# Side-chain replacements in a minibinder against a staphylococcal head-tail connector protein

Target, a head-tail connector protein from Staphylococcus: MLTLELEDVKDRLRIDHDFDDDEIEGLIIASEQQVQGAVSGYGKADAFYEENMLYRLAVINQVGHHYENRSSSSQFAKHDVPHSSLALIQSLRGAYAVWKLDASNTE

Starting design, a 90-residue minibinder: SDDEVVDFGQISPEMIREAIEDQLAALRRRNPDRPEKVEAYIAQLFRQFATLRRLAAGDPSMQRAAADAMRFLEDLIRAVRREIVEKARQ

A model of the two together, with the target as the first chain:
């Protein structure tokens, strides 16, 4: 599911030009898929991600990390998971587990 | 330079405050004159950042950013609660 707009991500990352828009779009798509995969896997979780601040921060953190490292000669930076992303993903996994239980256990 | 601030990635206390303000503004646009909905959302955000702070035990920068967000949310929720009281007097 795609929840973030290019211009919102650029604003958060303080990118004030259009030269890298195609690359940033690709990073957003990849980052949303990566974070959602780590948090909910194959689960139907669109409602959990909609307007979820921690999820948006996790995606922006991933995009920013890869974008800043795009001009670096270190291709291994693209495979790194920063500590801040790990903590955000772990927090989201805990929140998702509770959200999923509440959704299924409201009867 | 090779700055350890990169360990926090692209998230700063300022970015978090701006994101909170933007999301609350959007919530108010969707729910005009419903400060009780704003209050509930702020309380939800506070709990989320409290959880993040606990889970970021090995990341002092993330802990500080989460604690900063929590203090900011406390200020916001007090203001919204005053708004709710004022609305109830009308």
């Amino acid at each position: 599911m795609l929840t973030l707009e290019l211009e919102d991500v650029k604003d958060r990352l303080r990118i004030d030009h259009d030269f890298d828009d195609d690359e940033i779009e690709g990073l957003i798509i990849a980052s949303e898929q990566q974070v959602q995969g780590a948090v909910s896997g194959y689960g139907k979780a669109d409602a959990f991600y909609e307007e979820n601040m921690l999820y948006r921060l996790a995606v922006i953190n991933q995009v920013g990390h890869h974008y800043e490292n795009r001009s670096s000669s270190s291709q291994f930076a693209k495979h790194d998971v920063p500590h801040s992303s790990l903590a955000l993903i772990q927090s989201l996994r805990g929140a998702y587990a509770v959200w999923k239980l509440d959704a299924s256990n409201t009867e | 330079s090779d700055d350890e601030v990169v360990d926090f990635g692209q998230i700063s206390p300022e970015m978090i405050r701006e994101a909170i303000e933007d999301q609350l503004a959007a919530l108010r646009r969707r729910n005009p004159d419903r400060p009780e909905k704003v209050e509930a959302y702020i309380a939800q955000l506070f709990r989320q950042f409290a959880t993040l702070r606990r889970l970021a035990a090995g990341d002092p920068s993330m802990q500080r950013a989460a604690a900063d967000a929590m203090r900011f949310l406390e200020d916001l929720i007090r203001a919204v609660r005053r708004e709710i009281v004022e609305k109830a007097r009308q």

The site was mostly helical. Target M53, L54, L57, I60, A87 and L88 offered a hydrophobic surface, accompanied by charged R12, R14, E51 and E68 and polar N61, S84 and S91. The binder met it with three helices and nearby loops.

All structures here were predicted, and every binding outcome was computed from them rather than measured. Each round made a replacement in the running best and was compared with it.

## Round 1: L45R

Arginine replaced L45, a residue of the binder's second helix that lay against target M53. Predicted binding was much weaker. No reliable pose emerged, probably because a charged group was poorly suited to a hydrophobic contact.

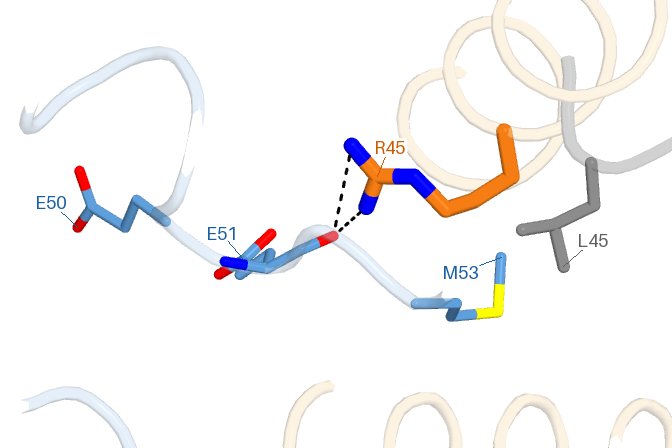
L45R near target E50, E51 and M53, with the old side chain gray, the new one orange and target residues blue. Each close-up shows one of several predicted models, with close polar atoms joined by dashes; some don't hold up in repeat predictions, and the text doesn't count them.

## Round 2: Q23G

Binder Q23, in the first helix, also touched target M53. Replacing it with glycine was predicted to weaken binding, and the binder's placement became uncertain. Glycine has no side chain and tends to loosen helices, either of which could have mattered.

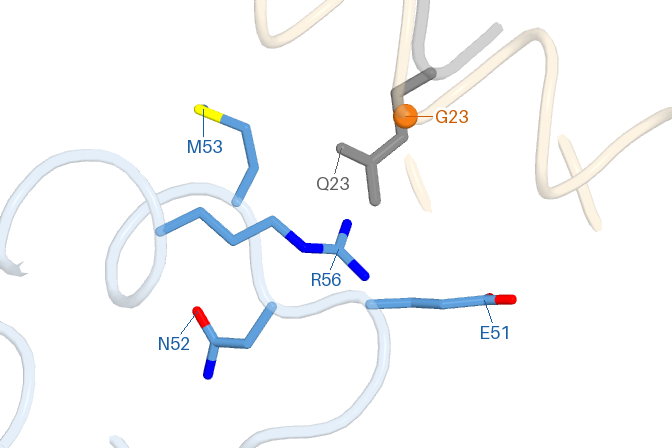
Q23G with target E51, N52, M53 and R56.

## Round 3: E18I

Isoleucine took the place of E18, which formed a salt bridge from the first helix to target R14. The modelled interaction got weaker, with no dependable pose. Isoleucine cannot pair with arginine, but this did not establish whether the missing charge or the new branched, hydrophobic side chain was responsible.

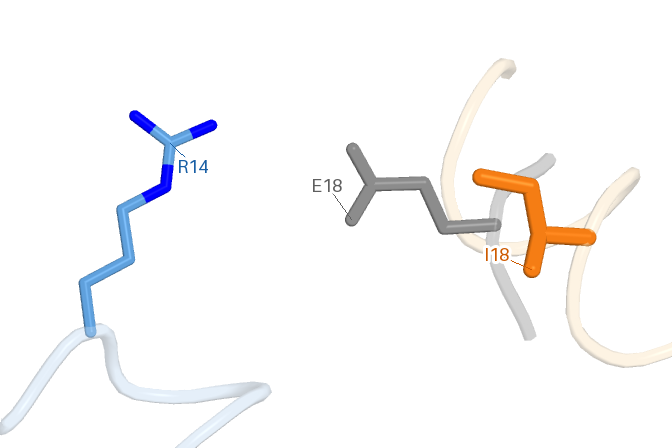
E18I beside target R14.

## Round 4: L52Q

L52 in the binder's second helix rested against target A87, L88 and S91. With glutamine there, predicted binding was far weaker. The complex could not be modelled with confidence; a polar amide was presumably a poor substitute on this largely nonpolar patch.

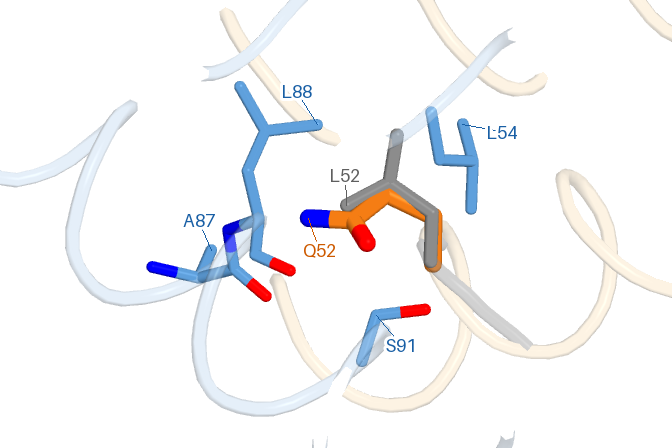
L52Q laid onto the earlier design's pose, with target L54, A87, L88 and S91.

## Round 5: I20F

Binder I20, a first-helix contact for target M53, became phenylalanine. This was predicted to weaken binding sharply and left no trustworthy pose. Both residues are hydrophobic, so size or shape was the likelier difficulty.

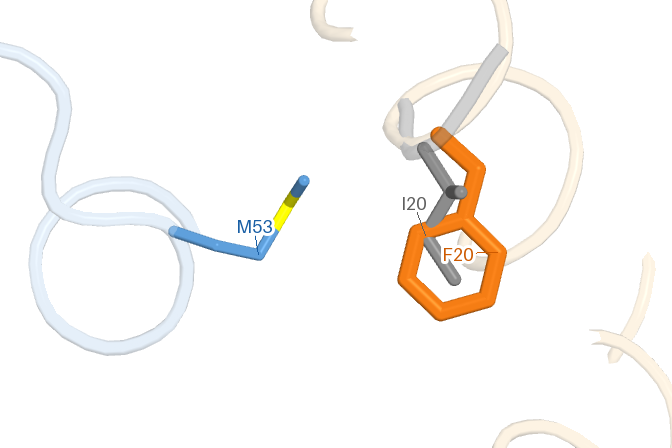
I20F laid onto the earlier design's pose, near target M53.

## Round 6: F8E

F8, in the binder's opening loop, only grazed target S84 and was replaced by glutamate. Predicted binding was stronger, and F8E entered the running best. E8 made no persistent target contact, so the contacts did not explain the gain. An exposed loop position may simply have suited a charged residue better.

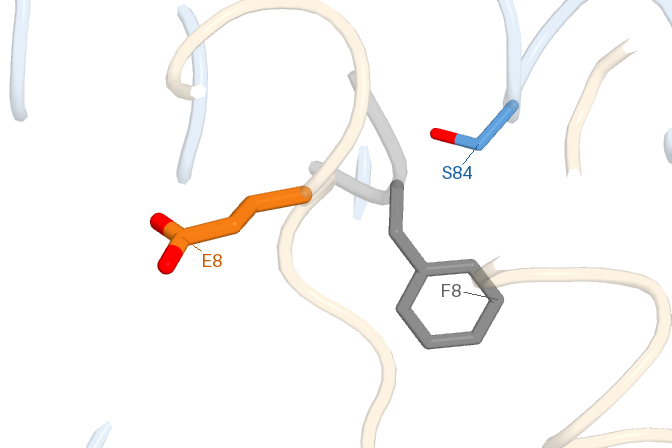
F8E near target S84.

## Round 7: L55S

Serine replaced L55, which leaned from the second helix onto target Q90 and S91. The modelled interaction got stronger, and L55S was carried forward alongside F8E.

S55 lay against target A87. Binder D7 gained a hydrogen bond to target S84, binder Q10 reached target L13, and binder L52 reached target L54, while binder I20 drew back from target M53. The smaller side chain may have let the binder settle differently.

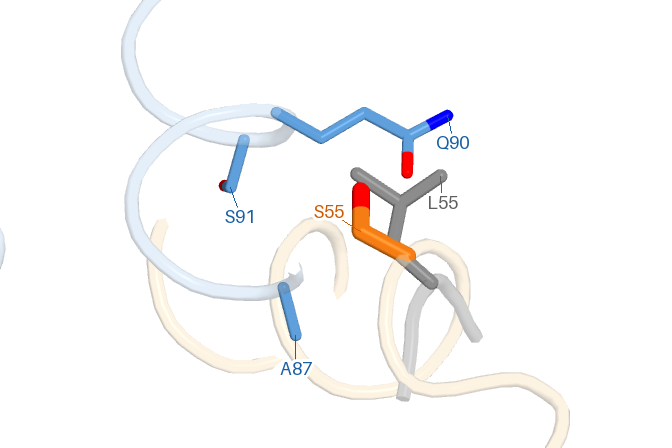
L55S with target A87, Q90 and S91.

## Round 8: I16Q

In the running best, first-helix I16 touched target L57. Glutamine at this position made predicted binding much weaker. The pose was unresolved, plausibly because a polar group had disrupted the pairing of hydrophobic side chains.

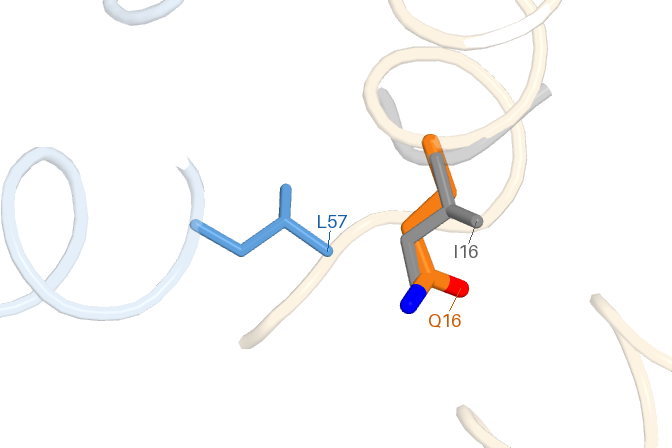
I16Q laid onto the earlier design's pose, beside target L57.

## Round 9: Q48I

Binder Q48, lying against target L54 from the second helix, was exchanged for isoleucine. The modelled interaction got far weaker, and no convincing arrangement was found. A neighbouring leucine did not guarantee that a hydrophobic residue would fit: glutamine's flexibility or its amide, near target N52, may have been needed.

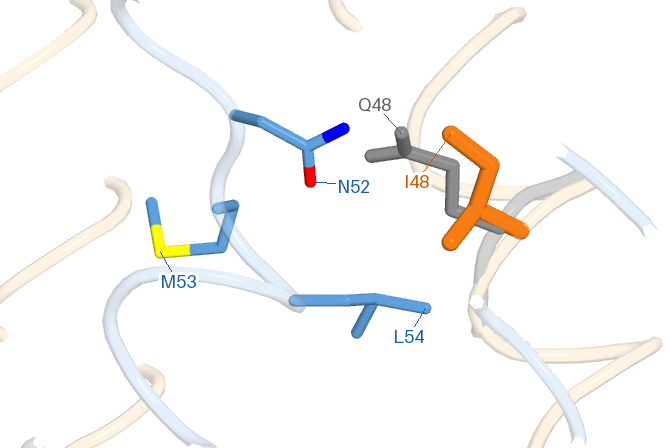
Q48I laid onto the earlier design's pose, with target N52, M53 and L54.

## Round 10: I20N

Asparagine replaced binder I20, which by now only brushed target M53. Predicted binding was much weaker, without a reliable pose. So light a contact hardly explained this. Since phenylalanine had also fared badly, isoleucine's particular shape may have supported the binder's own fold.

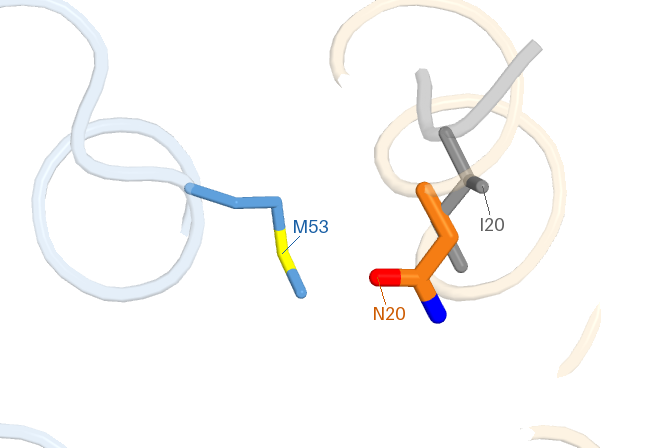
I20N near target M53.

## Round 11: E18P

Binder E18, still paired with target R14, was changed to proline. Predicted binding stayed about the same, and the replacement was not kept.

P18 just skimmed target R12. Binder I11 gained contact with target L88 and binder M15 with target L57, while binder S55 left target A87. The salt bridge appeared dispensable, suggesting that lost charge alone did not explain E18I.

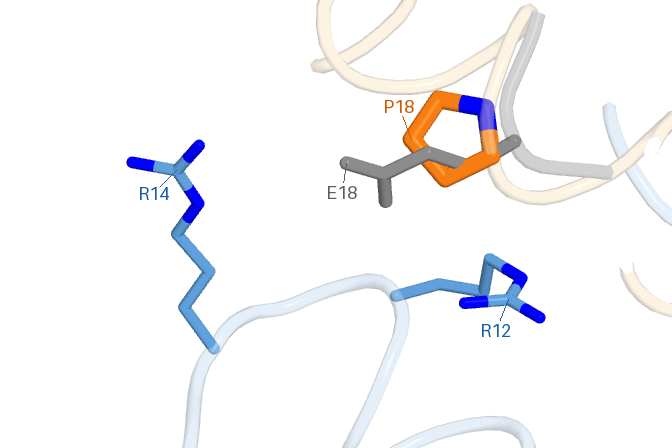
E18P with target R12 and R14.

## Round 12: R30F

Phenylalanine replaced R30, a first-helix residue that had formed a salt bridge with target E51 in the starting design. This was predicted to weaken binding greatly. No pose could be trusted, and an aromatic ring was probably ill suited to a polar position near an acidic loop residue.

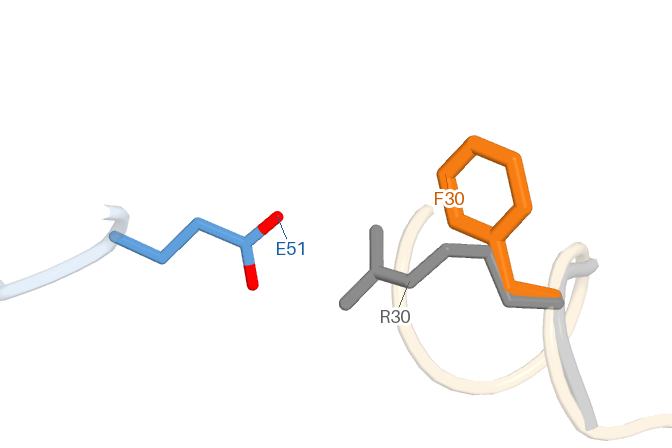
R30F laid onto the earlier design's pose, near target E51.

## Round 13: Q10A

Binder loop residue Q10 touched target L13, N61 and G64, and hydrogen-bonded to target E68 and, through a backbone bond, to N61. Shortening it to alanine left the modelled interaction essentially unchanged, so the running best kept Q10.

A10 retained only the backbone bond to target N61, and binder D7 lost a hydrogen bond to target S84. Despite its reach, the glutamine side chain seemed to contribute little.

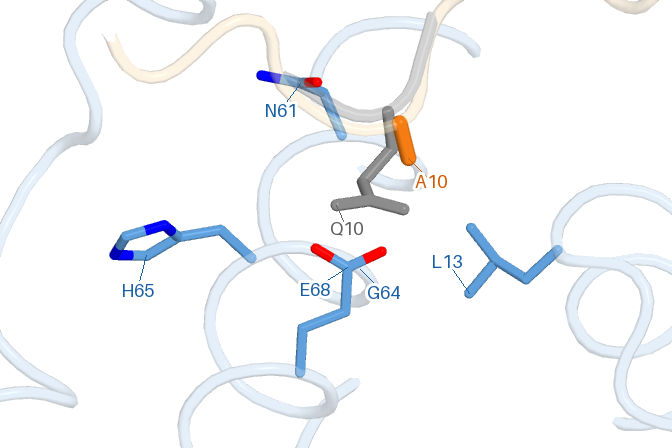
Q10A with target L13, N61, G64, H65 and E68.

## Round 14: M62S

M62 extended from the binder's third helix to target L88. With serine in its place, predicted binding was far weaker and the docking was uncertain. Serine was probably too short and polar to cover the leucine.

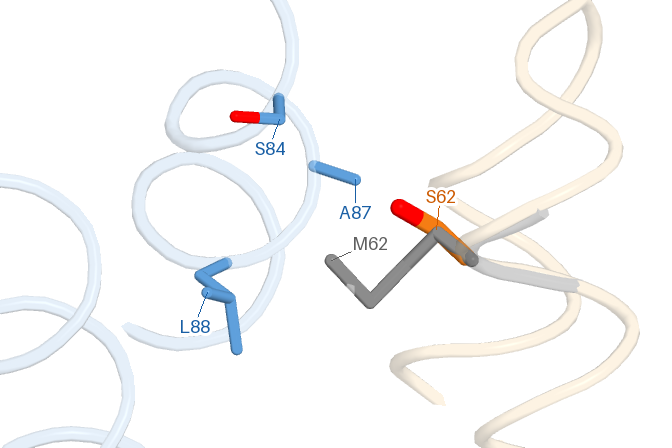
M62S laid onto the earlier design's pose, with target S84, A87 and L88.

## Round 15: M15D

Aspartate replaced first-helix M15, which nestled against target R12 and I60. The modelled interaction got much weaker.

D15 made only a backbone hydrogen bond with target R12. Binder D7 lost a hydrogen bond to target S84, and binder Q10 lost its contact with target L13 and its backbone bond to target N61. A nearby arginine apparently could not compensate for the loss of methionine's nonpolar packing.

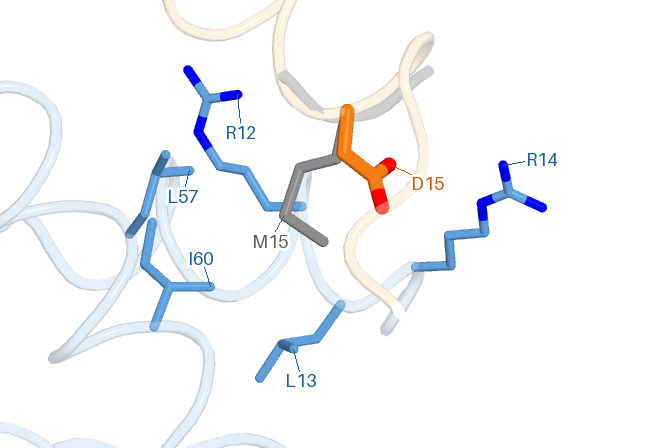
M15D with target R12, L13, R14, L57 and I60.

## Round 16: D22T

D22, which made a salt bridge from the first helix to target R12, became threonine. Predicted binding hardly changed, and the running best stood.

T22 only lightly touched target D8 and R12. Binder Q23 gained contact with target R56, while binder S55 lost target A87. This salt bridge also seemed optional, perhaps because water competes well for exposed charges.

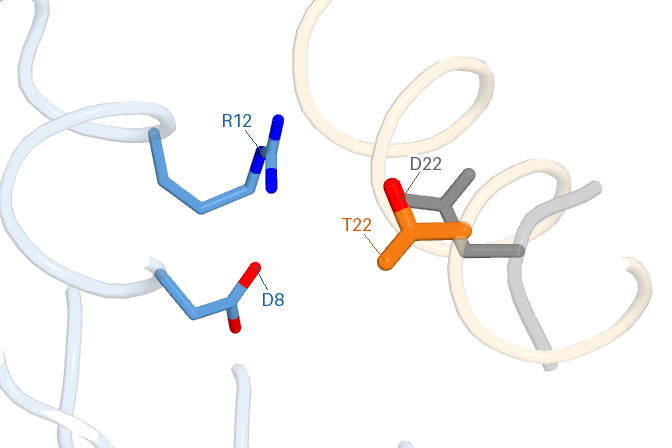
D22T with target D8 and R12.

## Round 17: L45S

Serine replaced binder L45 at its contact with target M53. The change was predicted to weaken binding severely.

S45 had no lasting target contact. The binder gained a backbone bond between E8 and target S84, a salt bridge between E18 and target R12, and a contact between Q23 and target R56. It lost a D7 bond to target S84 and the S55 contact with target A87. Together with L45R, this suggested a need for hydrophobic packing that polar gains elsewhere could not meet.

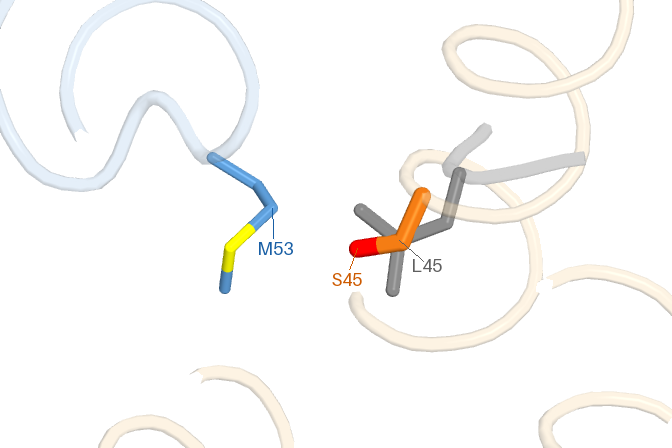
L45S near target M53.

## Round 18: A19M

Binder A19, in the first helix, touched only target M53 and was lengthened to methionine. Predicted binding was stronger, and A19M joined the running best.

M19 kept that contact and also reached target R12, R56, L57 and I60. Its flexible chain probably filled space that alanine had left open, between the hydrophobic residues and the nonpolar stems of the arginines.

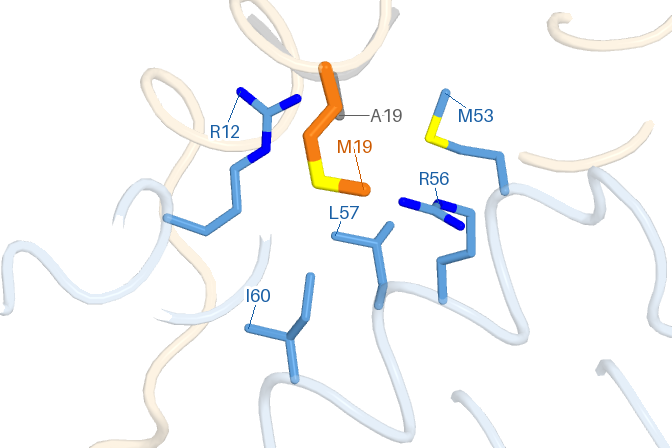
A19M with target R12, M53, R56, L57 and I60.

## Round 19: E18Q

Glutamine replaced binder E18, the salt-bridge partner of target R14. The modelled interaction was about as strong as before, and the replacement was not adopted.

Q18 made only glancing contact with target R12. Binder Q23 left target M53, and binder Q48 lost a hydrogen bond to target N52. As with proline, the charge seemed unnecessary. The isoleucine result, obtained in an earlier design, remained unexplained by the contacts.

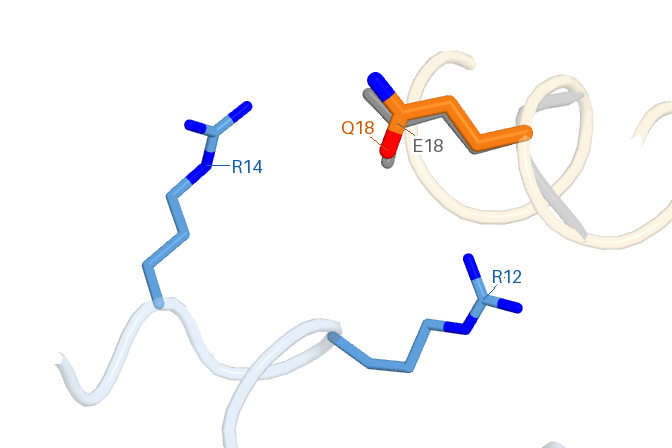
E18Q with target R12 and R14.

## The resulting design

The overall best carried F8E, A19M and L55S. Its predicted binding was much stronger than the starting design's, and its interface was modelled with confidence.

Final sequence: SDDEVVDEGQISPEMIREMIEDQLAALRRRNPDRPEKVEAYIAQLFRQFATLRRSAAGDPSMQRAAADAMRFLEDLIRAVRREIVEKARQ

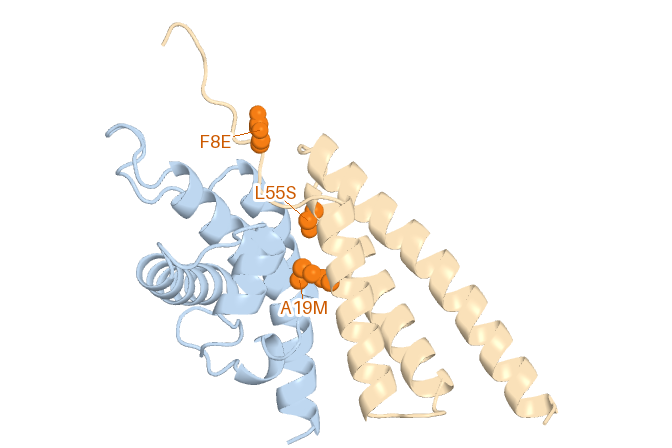
The whole final complex, with the target pale blue, the binder pale orange and side chains that differ from the start as orange spheres.

## What this target wants from a binder

The predictions favored hydrophobic cover over target M53, L54, L57, I60 and L88. Binder M15, I16, L45, L52 and M62 appeared to carry the interface, since polar or charged replacements at each greatly weakened predicted binding. Binder I11 and F49 touched the same surface but were not tested. Binder position 19 favored methionine over alanine, whereas position 20 preferred isoleucine to both a larger ring and a polar amide.

Elsewhere on the binder, the predictions favored glutamate over phenylalanine at 8, small serine over leucine at 55, and keeping Q23, R30 and Q48. The Q10 side chain and the salt bridges from E18 and D22 each looked dispensable. The changes to avoid, by these predictions, were polar groups in the hydrophobic patch, glycine at 23, and the hydrophobic replacements tried at polar positions 18, 30 and 48.